User: The target is glutathione S-transferase from Neoptera.

Target sequence: MAPSYKLTYCPVKALGEPIRFLLSYGEKDFEDYRFQEGDWPNLKPSMPFGKTPVLEIDGKQTHQSVAISRYLGKQFGLSGKDDWENLEIDMIVDTISDFRAAIANYHYDADENSKQKKWDPLKKETIPYYTKKFDEVVKANGGYLAAGKLTWADFYFVAILDYLNHMAKEDLVANQPNLKALREKVLGLPAIKAWVAKRPPTDL

Starting binder: SREELKRALRRARRYLMLPAEVTYDQIRSAAREAADLLEDFGELDPEAREAYDRVSEIVEEGINPGNEDELWDLISDYLEELE

Folding the sequences together gives this model.
């Protein structure tokens, strides 16, 4: 009997979308529970660390979008073939997380003076550094982020790309041909294309 | 203004519910902006003054798992008054 899946998350793509991509690729039905602000006080006490996304698998709660994505990757044949390849995947996903955190440090800064000072270093230094490095990695790995093949790292990156672009206020892969091709490759997978066509539209 | 206060309160509340990517320091900054606006309104509105007193105390302590739910309630209660 196939496992049941329920994702609890905000009504956005963001850090929930890698889980939705991976479940879709695995051709799994899942409950996509997008809670409203008014629901949060009632939901938060039941979340393992008071945060989402939370994926329930046969009623067992799991959390941390990267850990969940790694697990689903293994379930759906998107892991490395050995410990070394899985290290390669983990290295690049952790680095993508560093990049997201750097962009988020600008985006979520509520102090307007502080935020304004972060813009030029982000735009002129941080974004070009990471996007060029990631593009070189994809080129060196035959069109993929790790292991020379399609892995859950590719799904994770492409799934959060709208969120990264929203926070950075630019199309991060527009001038990065290997990353752009990777985005098109993942979005062109039949299960992903079907999910994107039916998912609720959100800005991030 | 009233609209600026609503925006600041809603941003602080939204940050409190965002999952893994918003840090407590970022929540603190949003709450501080809201507190500054609450202070201005507290000269004429006793509920704004009461909210300001407790919100500013939480901001000075630093936002953490032990006080974030109280911060949510303070913000939500005052937003309800504004509506």
């Amino acid at each position: 009997m196939a496992p049941s899946y329920k994702l609890t998350y905000c009504p956005v793509k963001a850090l929930g979308e890698p889980i939705r991509f991976l479940l879709s690729y695995g051709e799994k039905d899942f409950e996509d529970y997008r809670f409203q602000e008014g629901d949060w006080p009632n939901l938060k006490p039941s979340m393992p660390f008071g945060k989402t996304p939370v994926l329930e698998i046969d009623g067992k709660q799991t959390h941390q979008s990267v850990a969940i994505s790694r697990y689903l990757g293994k379930q759906f044949g998107l892991s490395g073939k050995d410990d070394w390849e899985n290290l390669e995947i983990d290295m690049i996903v952790d680095t993508i997380s560093d990049f997201r955190a750097a962009i988020a440090n600008y985006h979520y800064d509520a102090d307007e003076n502080s935020k304004q000072k972060k813009w030029d270093p982000l735009k002129k230094e941080t974004i070009p550094y990471y996007t060029k490095k990631f593009d070189e990695v994809v080129k060196a790995n035959g069109g993929y982020l790790a292991a020379g093949k399609l892995t859950w790292a590719d799904f994770y990156f492409v799934a959060i790309l709208d969120y990264l672009n929203h926070m950075a206020k630019e199309d991060l892969v527009a001038n990065q041909p290997n990353l752009k091709a990777l985005r098109e490759k993942v979005l062109g997978l039949p299960a992903i294309k079907a999910w994107v066509a039916k998912r609720p539209p959100t800005d991030l | 203004s009233r609209e600026e206060l609503k925006r600041a309160l809603r941003r602080a509340r939204r940050y409190l519910m965002l999952p893994a990517e918003v840090t407590y320091d970022q929540i603190r900054s949003a709450a501080r902006e809201a507190a500054d606006l609450l202070e201005d309104f507290g000269e004429l509105d006793p509920e704004a003054r009461e909210a300001y007193d407790r919100v500013s105390e939480i901001v000075e302590e630093g936002i953490n798992p032990g006080n974030e739910d109280e911060l949510w309630d303070l913000i939500s209660d005052y937003l309800e008054e504004l509506e």

All structures and binding effects here are computed, and none is measured. What does S29T do in the first round?

Reply: With S29T, the binder is predicted to bind more tightly. In its second helix, S29 only grazes target A110, whereas T29 rests against A110 and D111, probably helped by the added methyl group. Binder E33 also meets A110, though close to the like charge of D111, and binder Y15 loses a hydrogen bond to the backbone of target Y108. T29 is kept.

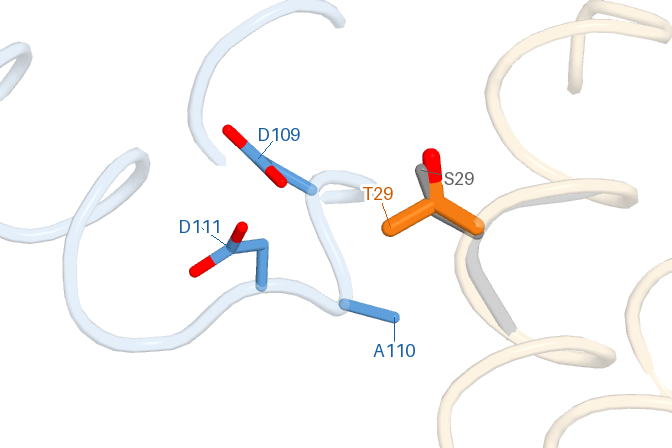
S29T is shown with the old side chain gray, the new one orange, and target D109, A110 and D111 blue. Dashes in these pictures mark polar contacts in a single prediction; the text goes by what most predictions agree on, which may be fewer bonds.

User: What about adding L16P and A20L?

Reply: The pair comes out far behind in the prediction and is dropped. Binder L16, in the first helix, brushes target W40, and loop residue A20 lightly touches target L15, K51, T52 and R100. The mutant cannot be placed reliably, so its contacts are unknown. Proline may distort the helix, or leucine may crowd the loop.

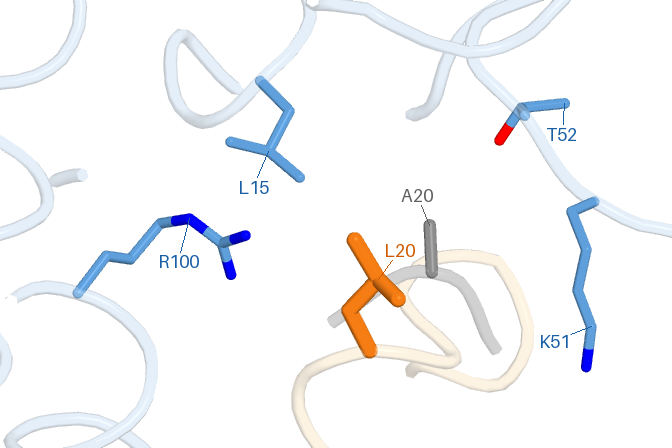
A20L is shown with target L15, K51, T52 and R100.

User: How do M17L, E21S and E33R fare?

Reply: Predicted affinity is essentially unchanged, so they are not kept. Binder L17 covers target F35, E37 and W40 as methionine does. In the binder's loop, S21 gives up glutamate's hydrogen bond to target Y9 and its packing against Y9 and L15, but stays against Y108 and hydrogen-bonds to Y163. Binder R33 leaves target A110 and removes the like-charge pairing with D111, while binder R11 gains a salt bridge to target E112. Gains and losses may cancel.

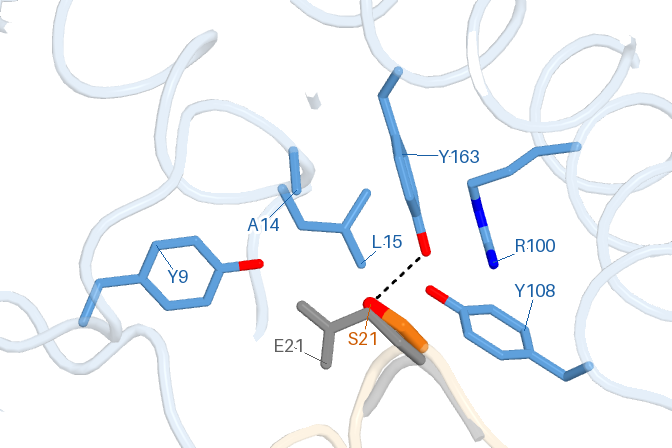
E21S is shown with target Y9, A14, L15, R100, Y108 and Y163.

User: And R11F, P19Y and E21I?

Reply: This variant is predicted to bind much worse and is set aside. Binder I21 lies against target L15, Y108 and Y163, but its side chain cannot hydrogen-bond to Y9. Binder F11 loses most of arginine's contact with target A110, which binder E33 also leaves. Binder Y19 meets target K51 as proline does, and binder Y15 regains its hydrogen bond. Losing the polar group at position 21 may matter, though no mutation is isolated.

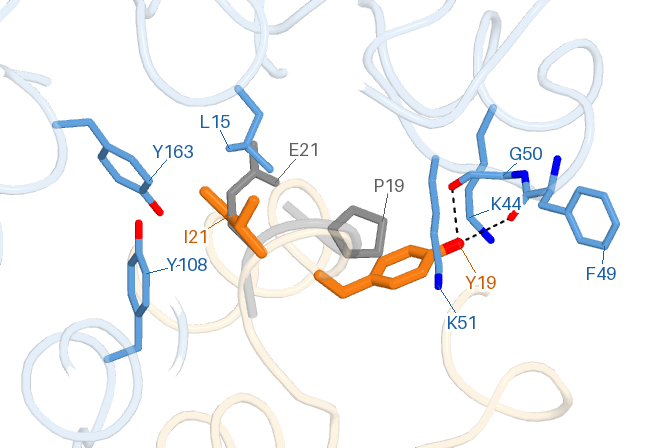
E21I and P19Y are shown with target L15, K44, F49, G50, K51, Y108 and Y163.

User: What happens with P19V and Q26R?

Reply: Predicted affinity is lower, and neither is retained. Binder V19 preserves the contact with target K51, and binder M17 picks up target C10. In the second helix, R26 keeps glutamine's contact with target Y108 and adds a salt bridge to D109, but approaches the target's positive K118. That repulsion, or a loop loosened by losing proline, could outweigh the bridge.

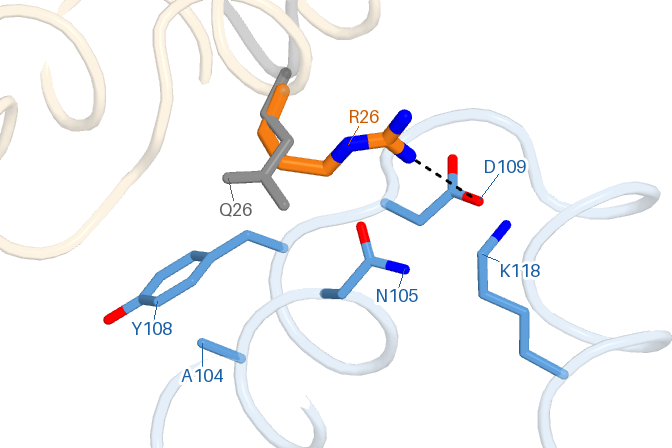
Q26R is shown with target A104, N105, Y108, D109 and K118.

User: What about A20G, E21D and E33V?

Reply: Together they are predicted to bind better and become the best design so far. The shorter binder D21 trades target Y9 and L15 for a salt bridge with R100 and a hydrogen bond to Y163, nestling against both, plus A104 and Y108. Binder G20 only skims target L15 and may give the loop room to adjust. Binder V33 stays on target A110 without putting a negative charge beside D111. Any of the three could contribute.

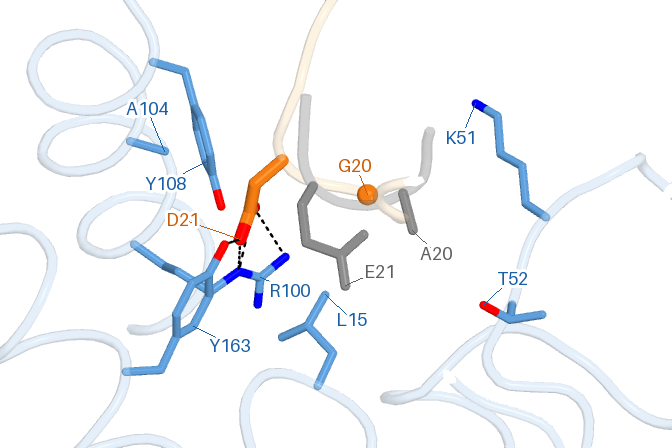
E21D and A20G are shown with target L15, K51, T52, R100, A104, Y108 and Y163.

User: How does a round with P19M, E68D and W72E go?

Reply: The result is predicted to bind more weakly and is discarded. In the binder's fourth helix, W72 spans target E37, W40 and P41, while E72 reaches only P41. Binder D68 keeps the salt bridge to target K44 but loses the packing there. Binder M19 contacts target K44 and K51, where proline in this design contacts T52. Losing the broad aromatic ring is a plausible cost.

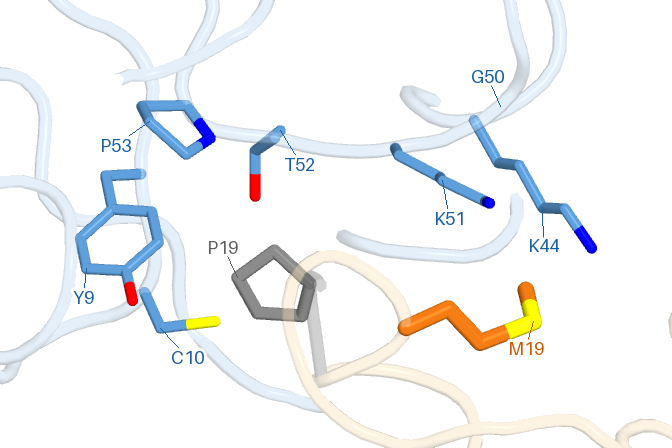
P19M is shown with target Y9, C10, K44, G50, K51, T52 and P53.

User: And D21G with W72V?

Reply: That combination is predicted to be very harmful, so binder D21 and W72 stay. Glycine loses the salt bridge to target R100 and the hydrogen bond to Y163. Valine hardly reaches target P41 and leaves E37 and W40 altogether. Two separate patches lose contact at once, so their shares of the loss are unclear.

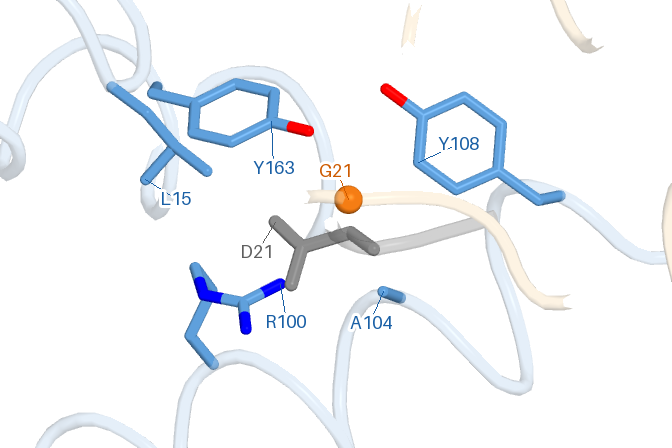
D21G is shown with target L15, R100, A104, Y108 and Y163.

User: What do L18M and G42A do?

Reply: They come out ahead in the prediction, and both are carried forward. The contacts do not explain why. Binder loop residue M18 touches target C10 and Y108 less than leucine does, and binder D21 loses its packing against target Y163. Binder position 42 has no lasting target contact either way. Alanine might stabilize the second helix, since it favors helices more than glycine does.

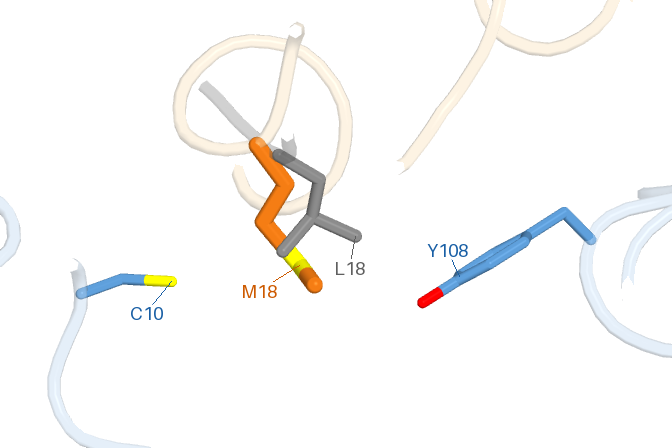
L18M is shown with target C10 and Y108.

User: What about R13P and D69E?

Reply: Predicted affinity is far lower, and the pair is rejected. Binder R13 loses its salt bridge to target E37, and binder D69 its bridge to target K44, even though glutamate keeps the charge. Binder R14 now pairs with E37, while binder V33 slips off target A110. Proline may also disrupt the first helix, as it lacks a backbone hydrogen to donate.

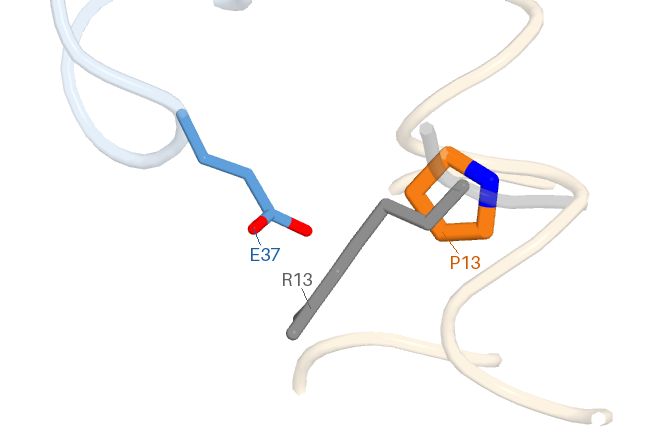
R13P is shown with target E37.

User: How does E39L fare alone?

Reply: It is predicted to be harmless, with no gain, and is not adopted. Neither side chain at this site in the binder's second helix consistently reaches the target, which probably explains why removing the charge matters little.

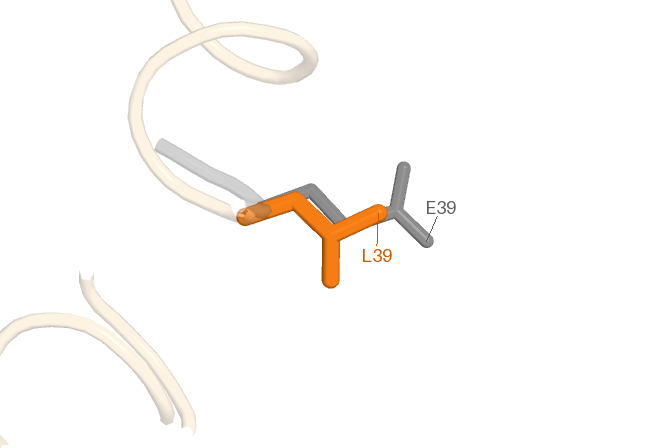
E39L is shown with no target residue close enough to draw.

User: And N64S?

Reply: The prediction puts it level with the best design so far, so binder N64 stays. Both residues are small and polar, and neither engages the target steadily from this loop.

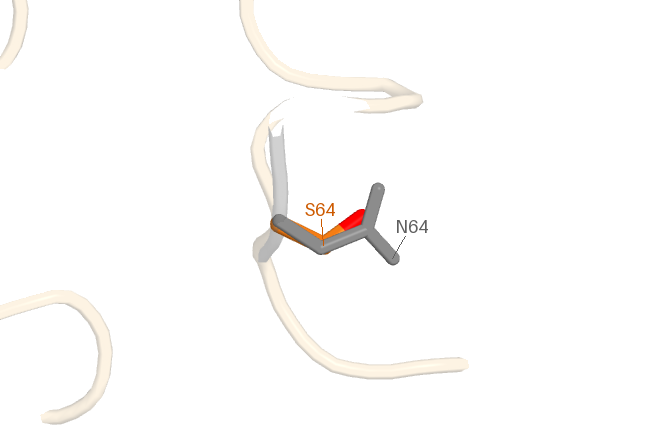
N64S is shown without target residues, as none lies near enough.

User: What does T29I do?

Reply: It is predicted to bind about equally well, and T29 remains. Binder I29 sits against target A110 and D111 just as threonine does. Both branch near the backbone, unlike serine, which suggests that shape matters more here than a hydroxyl group.

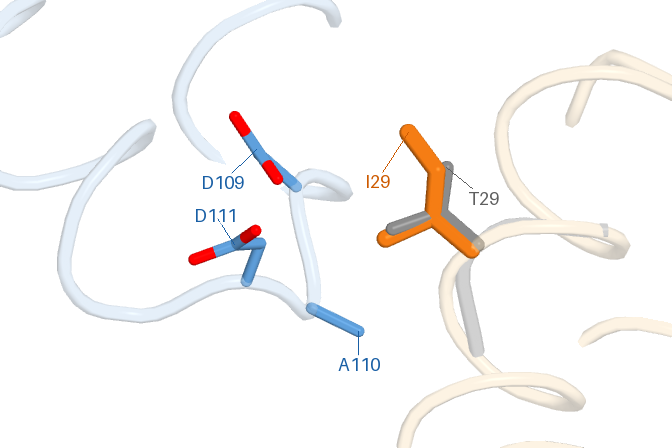
T29I is shown with target D109, A110 and D111.

User: What about Q26N?

Reply: Predicted affinity holds steady, and the mutation is not kept. The shorter amide still lies against target Y108. Binder Y15 gains a hydrogen bond to that residue's backbone while binder V33 loses target A110, possibly an even trade.

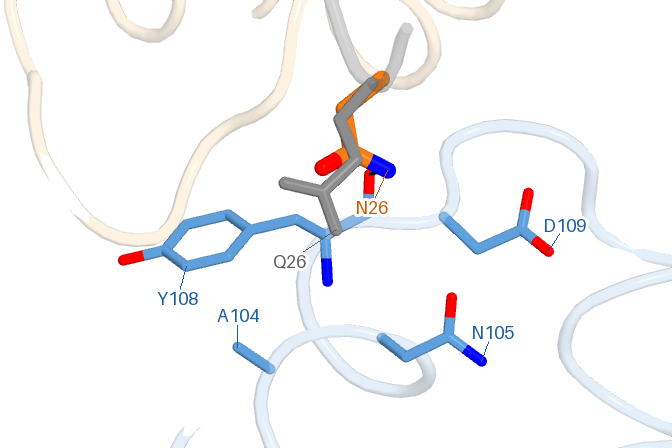
Q26N is shown with target A104, N105, Y108 and D109.

User: And G20I, R32D and V33L?

Reply: This set is predicted to bind worse and is left out. Binder R32, in the second helix, forms a salt bridge with target D111 that the negative D32 cannot make. Binder I20 only brushes target L15 and Q64, where glycine brushes L15, K51 and T52. Binder L33 keeps target A110, and binder D21 gains packing against target Y108 and Y163. The lost bridge or the added bulk in the loop may be responsible.

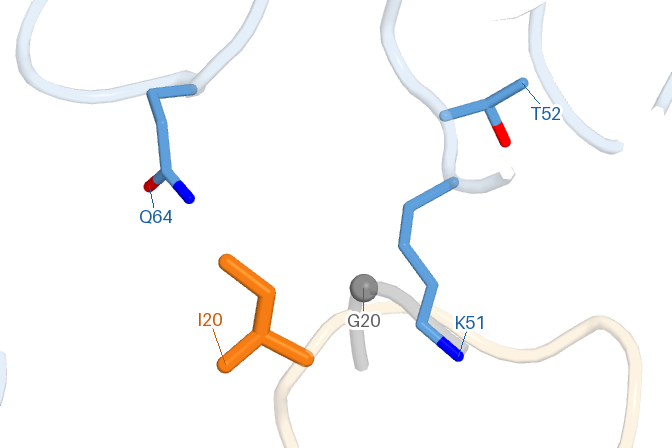
G20I is shown with target K51, T52 and Q64.

User: Which design is best overall, and what does this target want?

Reply: The best carries L18M, A20G, E21D, S29T, E33V and G42A, and is predicted to bind far more tightly than the starting binder.

Final binder: SREELKRALRRARRYLMMPGDVTYDQIRTAARVAADLLEDFAELDPEAREAYDRVSEIVEEGINPGNEDELWDLISDYLEELE

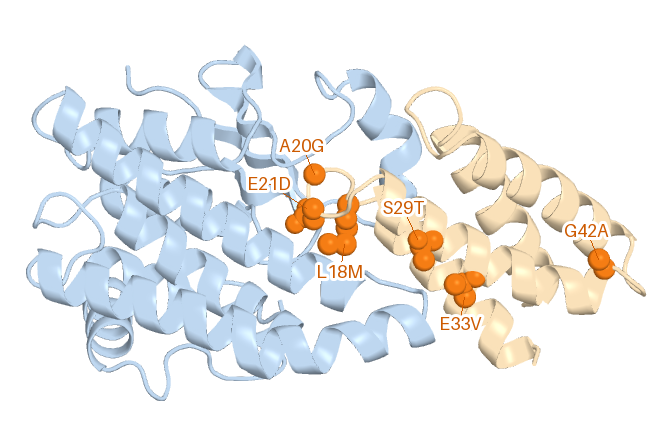
The final complex is shown with the target pale blue, the binder pale orange, and side chains that differ from the start as orange spheres.

The predictions favor a polar, hydrogen-bonding side chain at binder position 21. Its partners vary between models: in the confidently predicted final interface, D21 bonds to target Y9 and Y163 and rests against L15. Binder Y15, V22 and Q26 gather around target Y108, while hydrophobic M17 and aromatic W72 on the binder cover the patch around target W40.

They also favor a branched residue at binder position 29 and perhaps an uncharged one at 33, both against target A110. Matching charges complete the interface: binder R13 with target E37, binder R32 with target D111, and binder E68 and D69 with target K44.

What to avoid is less certain, because it comes from combined mutations. The predictions lean against proline in the binder's first helix, bulk at position 20, replacing P19 or W72, removing the polar group at 21, arginine at 26, and breaking those salt bridges.